Minibinder design against an Actinomycetes aminoglycoside phosphotransferase domain-containing protein

The target is an aminoglycoside phosphotransferase domain-containing protein from Actinomycetes, possibly a single domain of it.

Target sequence: MNLAELARVLELIGIAPQVLALGGHADYSWCVEQAADGSWEVYWLERGNKNSLVRLNTETDACHQLLGRLAYSQLLAGAIRPASAPTS

Starting minibinder sequence: MSEKERKLEEALRRYEEEGDLEALKEFIDELVEEVPEKSGKSPEELRNEIYDRIFKAAPPVEVIREFLLEIIRKNQ

Every structure and effect described here comes from computational prediction rather than measurement.

Step 1. In this binder, P59->Y is predicted to reduce binding sharply. In the starting design, P59 sits in the loop between helices 3 and 4 and rests against target W44. With tyrosine there, the binder cannot be placed reliably on the target. Proline restricts the backbone, so the substitution may cost both a snug contact and the shape of the loop.

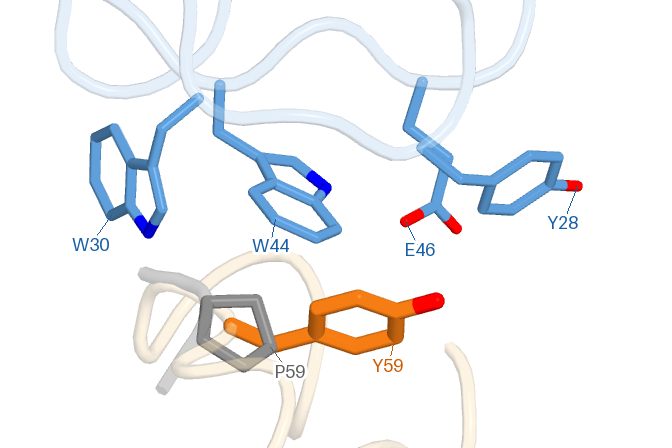
P59->Y is overlaid on the earlier pose near target Y28, W30, W44 and E46, with the old side chain gray, the new one orange and target residues blue. Here and below, any dashes link polar atoms that lie close in one sampled model; the discussion ignores those that don't recur across predictions.

Step 2. For Y15->M, predicted affinity is greatly diminished versus the running best, still the starting design. Either side chain at this helix 1 position only grazes target L76. Elsewhere, binder K56 and A58 gain backbone hydrogen bonds to target A16 and W30, respectively, while binder P60 loses contact with target N51. These changes do not readily explain so large a drop.

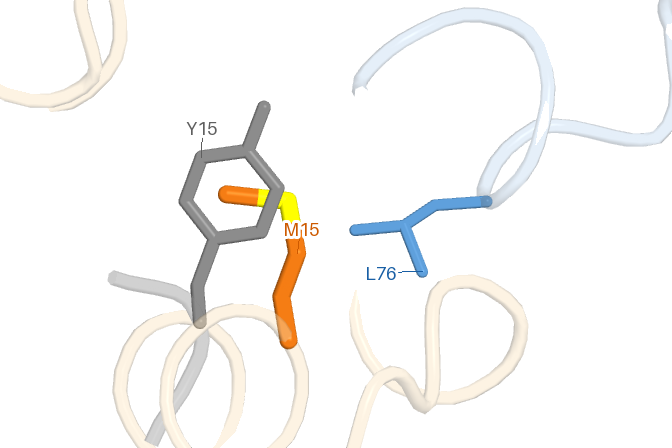
Y15->M is shown beside target L76.

Step 3. It would seem that R53->E leaves modelled affinity for the target much lower. R53, on binder helix 3, lies against target Y28 and forms a salt bridge with target E46, although the target's positive R47 is also close. The glutamate variant has no dependable binding pose. A likely reason is that reversing the charge turns attraction to E46 into repulsion.

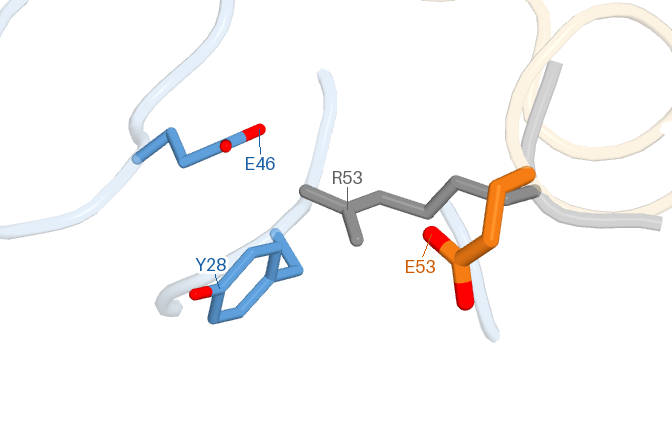
R53->E is overlaid on the earlier pose, with target Y28 and E46.

Step 4. With V63->Q, the predicted affinity of the binder for the target rises. V63, on helix 4, contacts target W44 and N51. Glutamine keeps both contacts, reaches target E46 and hydrogen bonds to N51. Meanwhile binder P60 loses its contact with N51, and binder E66 comes near the like-charged E46. A longer side chain ending in an amide appears to suit this polar patch, and the variant becomes the running best.

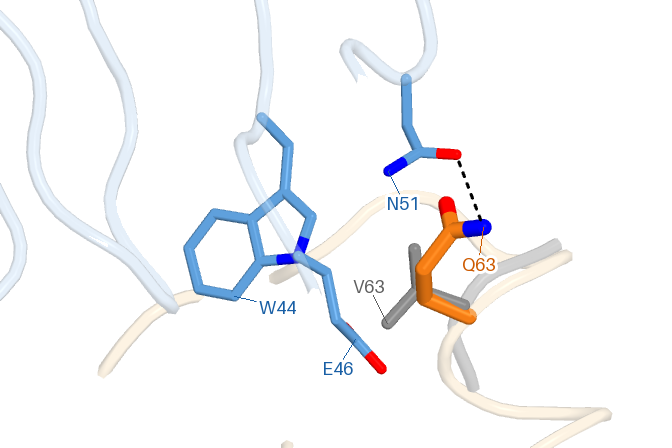
V63->Q is shown with target W44, E46 and N51.

Step 5. The computed effect of P60->Q on binding is strongly detrimental. P60, in the binder loop, nestles against target W30, W44 and S52. The variant adopts a different pose, in which glutamine hydrogen bonds to the backbone of target I13 and touches target G14 and A79. Proline rings stack well on tryptophan, and the new contacts seem a poor replacement for that fit.

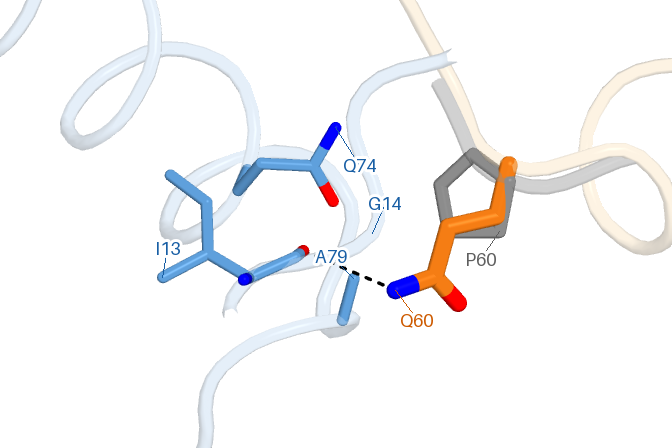
P60->Q is shown with the old binder overlaid on the new pose, near target I13, G14, Q74 and A79.

Step 6. Binding with G19->S is predicted to worsen considerably. G19, in the loop after binder helix 1, makes only marginal contact with target Y72 and L76. Serine hydrogen bonds to Y72 and settles against L76, so the contacts alone do not account for the loss. One possibility is that this turn needs a backbone conformation that glycine adopts more easily than other residues.

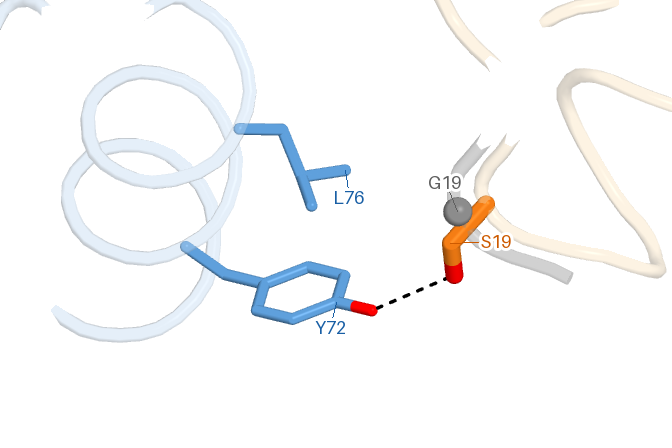
G19->S is shown with target Y72 and L76.

Step 7. In this binder, A58->L is expected to reduce binding substantially. A58, in the loop just after helix 3, makes a backbone hydrogen bond to target W30. Leucine keeps that bond and adds contacts with L70, S73 and Q74 on a target helix. The added contacts leave the decline unexplained, though a branched side chain may fit this surface awkwardly.

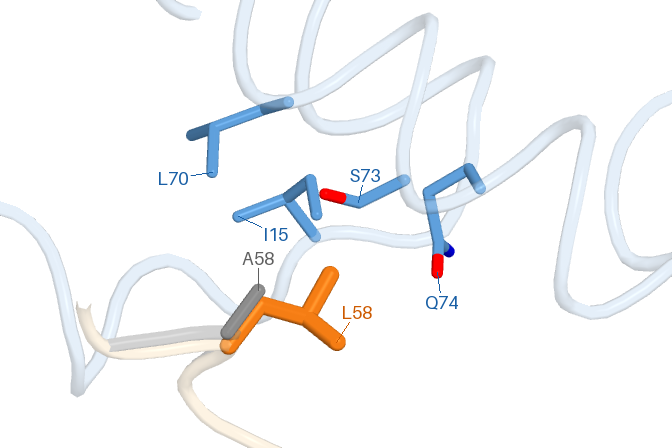
A58->L is shown with target I15, L70, S73 and Q74.

Step 8. For A57->D, computed affinity is severely diminished versus the running best. A57, at the end of binder helix 3, tucks against target V19 and W44 while its backbone hydrogen bonds to target W30. With aspartate, the binder docks differently and the residue merely brushes target S73. Burying a charge against valine and tryptophan is costly, which probably disfavors the original pose.

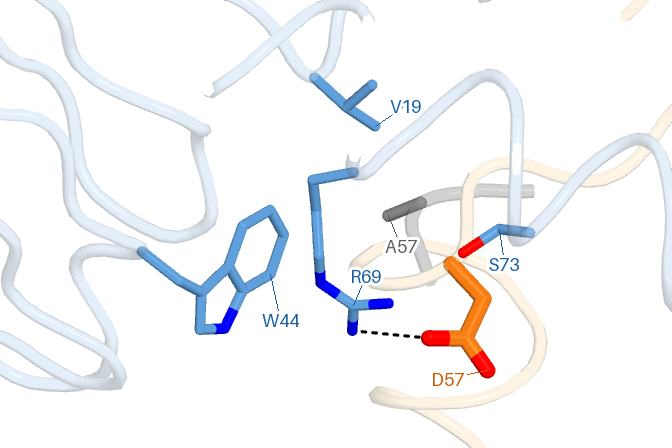
A57->D is shown with target V19, W44, R69 and S73.

Step 9. It would seem that Q63->T leaves predicted affinity far lower. Binder Q63 touches target W44, E46 and N51 and hydrogen bonds to N51, whereas the threonine variant yields no trustworthy pose. Threonine is polar too, but is probably too short to make the same bond. It also offers less nonpolar surface than the similarly shaped valine of the starting design.

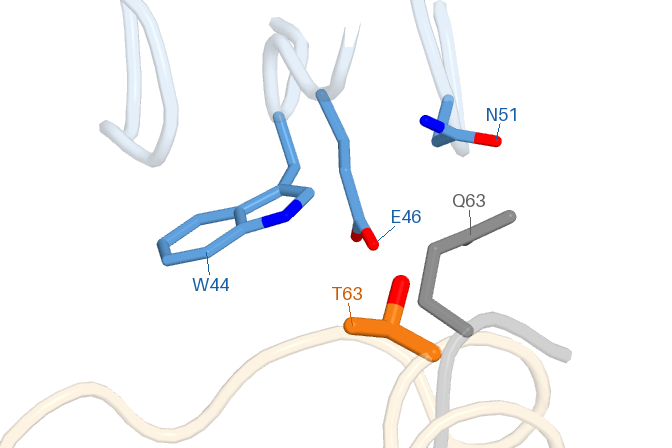
Q63->T is shown with target W44, E46 and N51.

Step 10. With A58->Y, the modelled affinity of the binder for the target rises sharply. In place of alanine's backbone hydrogen bond to target W30, tyrosine lies across target I15, L70, S73 and Q74 and hydrogen bonds to Q74. Binder Q63 gives up its contact with target W44. Since leucine reaches much of the same surface and fares badly, the flat ring or its reach to I15 may be what matters. The running best now carries V63->Q and A58->Y.

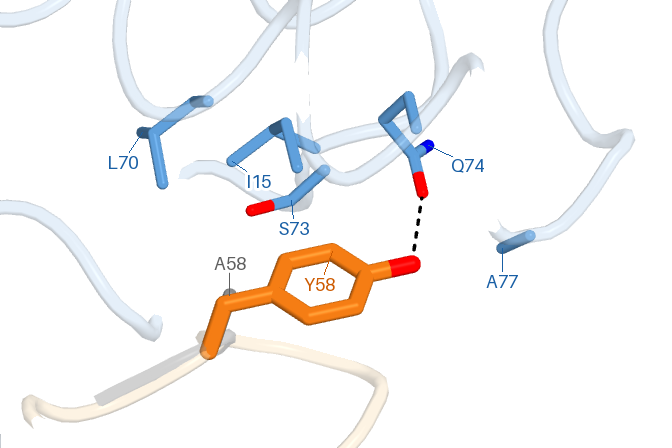
A58->Y is shown with target I15, L70, S73, Q74 and A77.

Step 11. The predicted effect of A57->F on binding is highly detrimental. Phenylalanine keeps alanine's contacts with target V19, W44 and W30 and adds target Q18. Binder Y15 and F55 now meet target L76 and A77, respectively, but binder L21 loses L76. Binder Y58 trades its hydrogen bond to target Q74 for a backbone bond to W30. These scattered shifts suggest that the bulky ring disturbs how the rest of the interface seats.

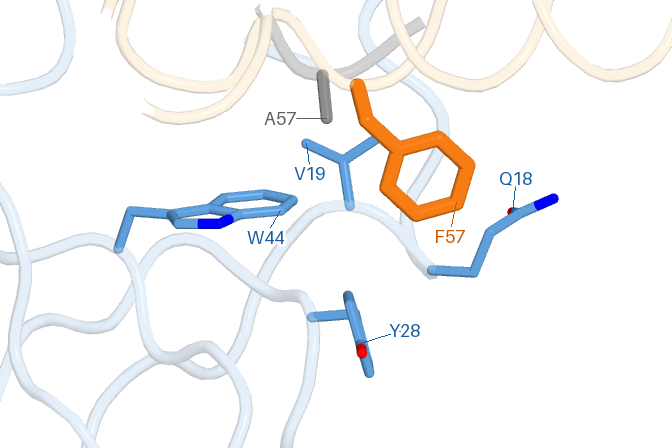
A57->F is shown with target Q18, V19, Y28 and W44.

Step 12. Binding with Y58->F is predicted to hold at about the same level. Phenylalanine still covers target I15, S73 and Q74, exchanges target L70 for A77, and lacks the hydrogen bond to Q74. Because it differs from tyrosine only by the hydroxyl, the aromatic ring appears to supply most of the benefit at this position. The running best keeps Y58.

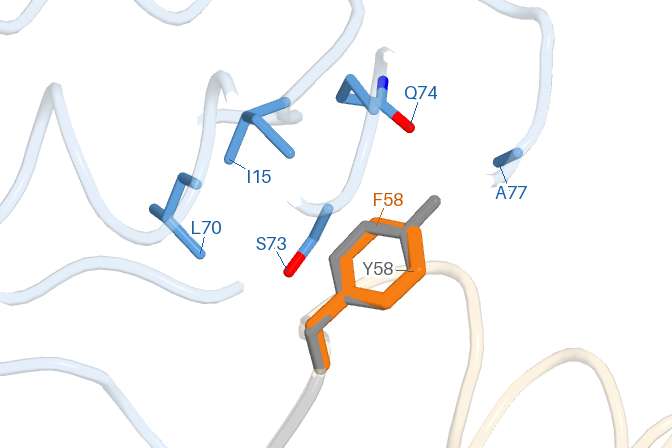
Y58->F is shown with target I15, L70, S73, Q74 and A77.

Step 13. In this binder, P60->D greatly reduces predicted binding. Proline sits against target W30, W44 and S52, while aspartate leaves the binder without a convincing pose. As with glutamine in step 5, a polar, more flexible residue seems unable to stand in for a rigid nonpolar ring beside the two tryptophans.

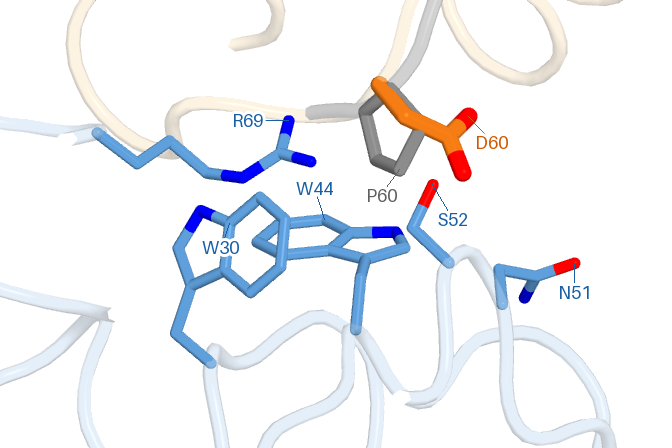
P60->D is overlaid on the earlier pose, with target W30, W44, N51, S52 and R69.

Step 14. For Q63->G, expected affinity is much diminished versus the running best. Glutamine contacts target E46 and N51 and hydrogen bonds to N51, but glycine retains only a glancing contact with E46. Losing those interactions is the simplest explanation, and glycine's flexibility may also loosen binder helix 4.

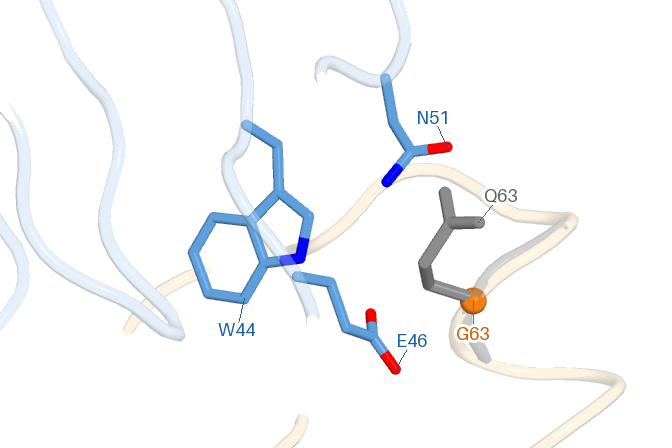
Q63->G is shown with target W44, E46 and N51.

Step 15. It would seem that E70->I leaves computed affinity roughly where it was. E70, on binder helix 4, forms a salt bridge with target R47, whereas isoleucine makes no lasting contact with the target. The bridge therefore appears to contribute little, as is common for charge pairs that water can readily solvate. The running best keeps E70.

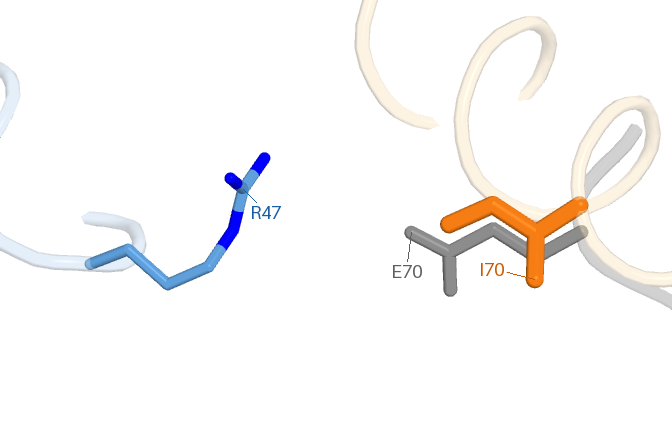
E70->I is shown beside target R47.

Step 16. With R53->L, the predicted affinity of the binder for the target falls. Leucine keeps neither arginine's contact with target Y28 nor its salt bridge to target E46, and the bridge from binder E70 to target R47 also disappears. Together with step 3, this suggests that the position benefits from arginine's length and positive charge, which neither leucine nor glutamate provides.

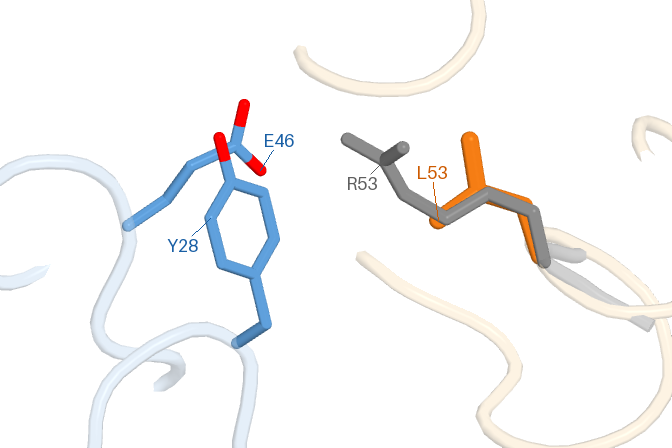
R53->L is shown with target Y28 and E46.

Step 17. The modelled effect of Y58->G on binding is strongly detrimental. Removing the side chain gives up the contacts with target I15, L70, S73 and Q74. Glycine makes a backbone hydrogen bond to target W30, and binder K56 gains one to the backbone of target A16. These bonds apparently cannot make up for the surface that the ring covers.

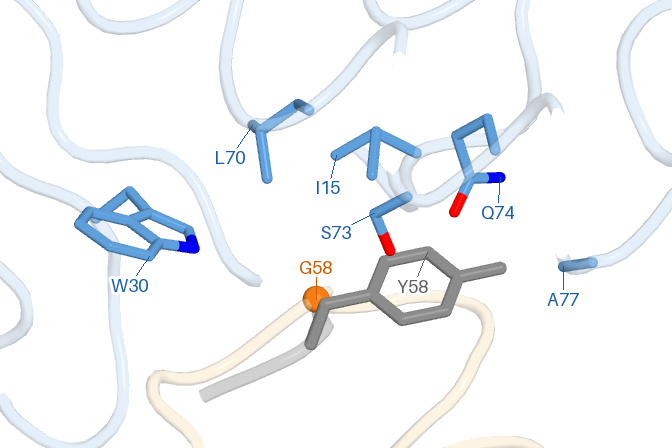
Y58->G is shown with target I15, W30, L70, S73, Q74 and A77.

Step 18. Binding with E66->P is expected to worsen. E66, on binder helix 4, sits near the like-charged target E46. Proline removes that pairing and makes no persistent target contact, while binder E70 loses its salt bridge to target R47. Step 15 suggests that this bridge is dispensable, so a likelier cause is distortion of the helix by proline, which cannot donate a backbone hydrogen bond.

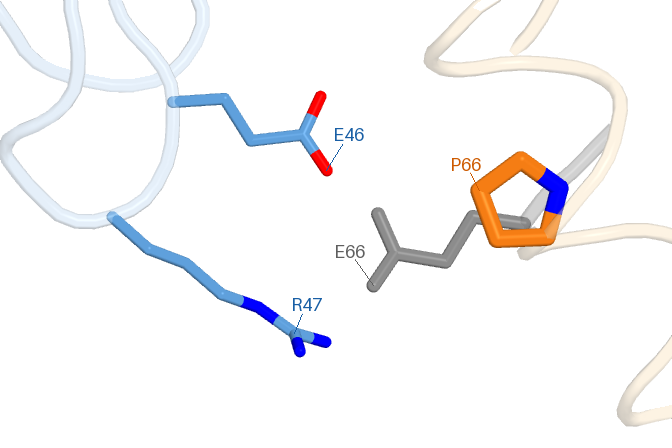
E66->P is shown with target E46 and R47.

Step 19. In this binder, Y58->N is predicted to reduce binding steeply. Asparagine touches and hydrogen bonds to target S73, and its backbone bonds to target W30. Tyrosine's contacts with target I15, L70 and Q74 are gone, however, and binder L21 loses target L76. Here too, hydrogen bonds seem a poor exchange for broad aromatic packing.

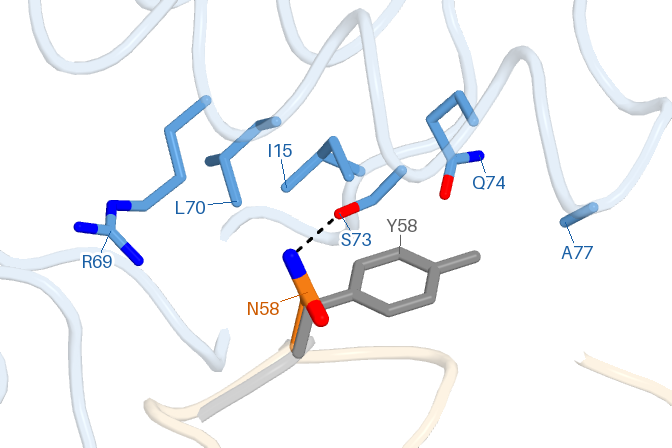
Y58->N is shown with target I15, R69, L70, S73, Q74 and A77.

The best design overall is the one from step 10, carrying V63->Q and A58->Y. It is predicted to bind far better than the starting design, and its interface is modelled with confidence.

Final sequence: MSEKERKLEEALRRYEEEGDLEALKEFIDELVEEVPEKSGKSPEELRNEIYDRIFKAYPPVEQIREFLLEIIRKNQ

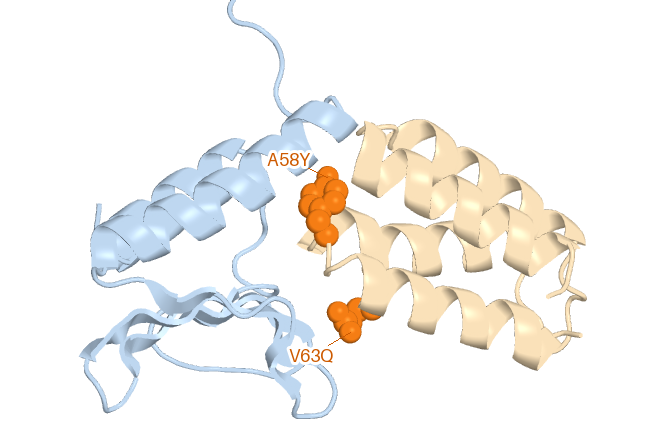
The whole final complex is shown with the target pale blue, the binder pale orange and the substituted side chains, Y58 and Q63, as orange spheres.

The predictions favor an interface built around binder positions 57 to 60. Position 57 does best with a small nonpolar side chain against target V19 and W44. Position 58 calls for an aromatic ring, tyrosine or phenylalanine, spanning target I15 and the helix bearing S73 and Q74. Prolines are favored at 59 and 60, where both meet target W44 and the second also meets target W30.

Around that core, the predictions favor arginine at binder position 53 for target Y28 and E46, and glutamine at 63 for a hydrogen bond to target N51. Binder L21 adds nonpolar contact with target L76 and A77, though no step tests it directly. Binder Y15 and G19 are worth keeping despite their scant contact, while the salt bridge from binder E70 appears optional.

The predictions disfavor bulk or negative charge at binder position 57, small or nonaromatic side chains at 58, replacing either loop proline, glutamate or leucine at 53, short side chains at 63, and proline at 66 within helix 4. Extra contacts alone are a poor guide for this target, since G19->S, A58->L and A57->F each add some and all greatly lower predicted affinity.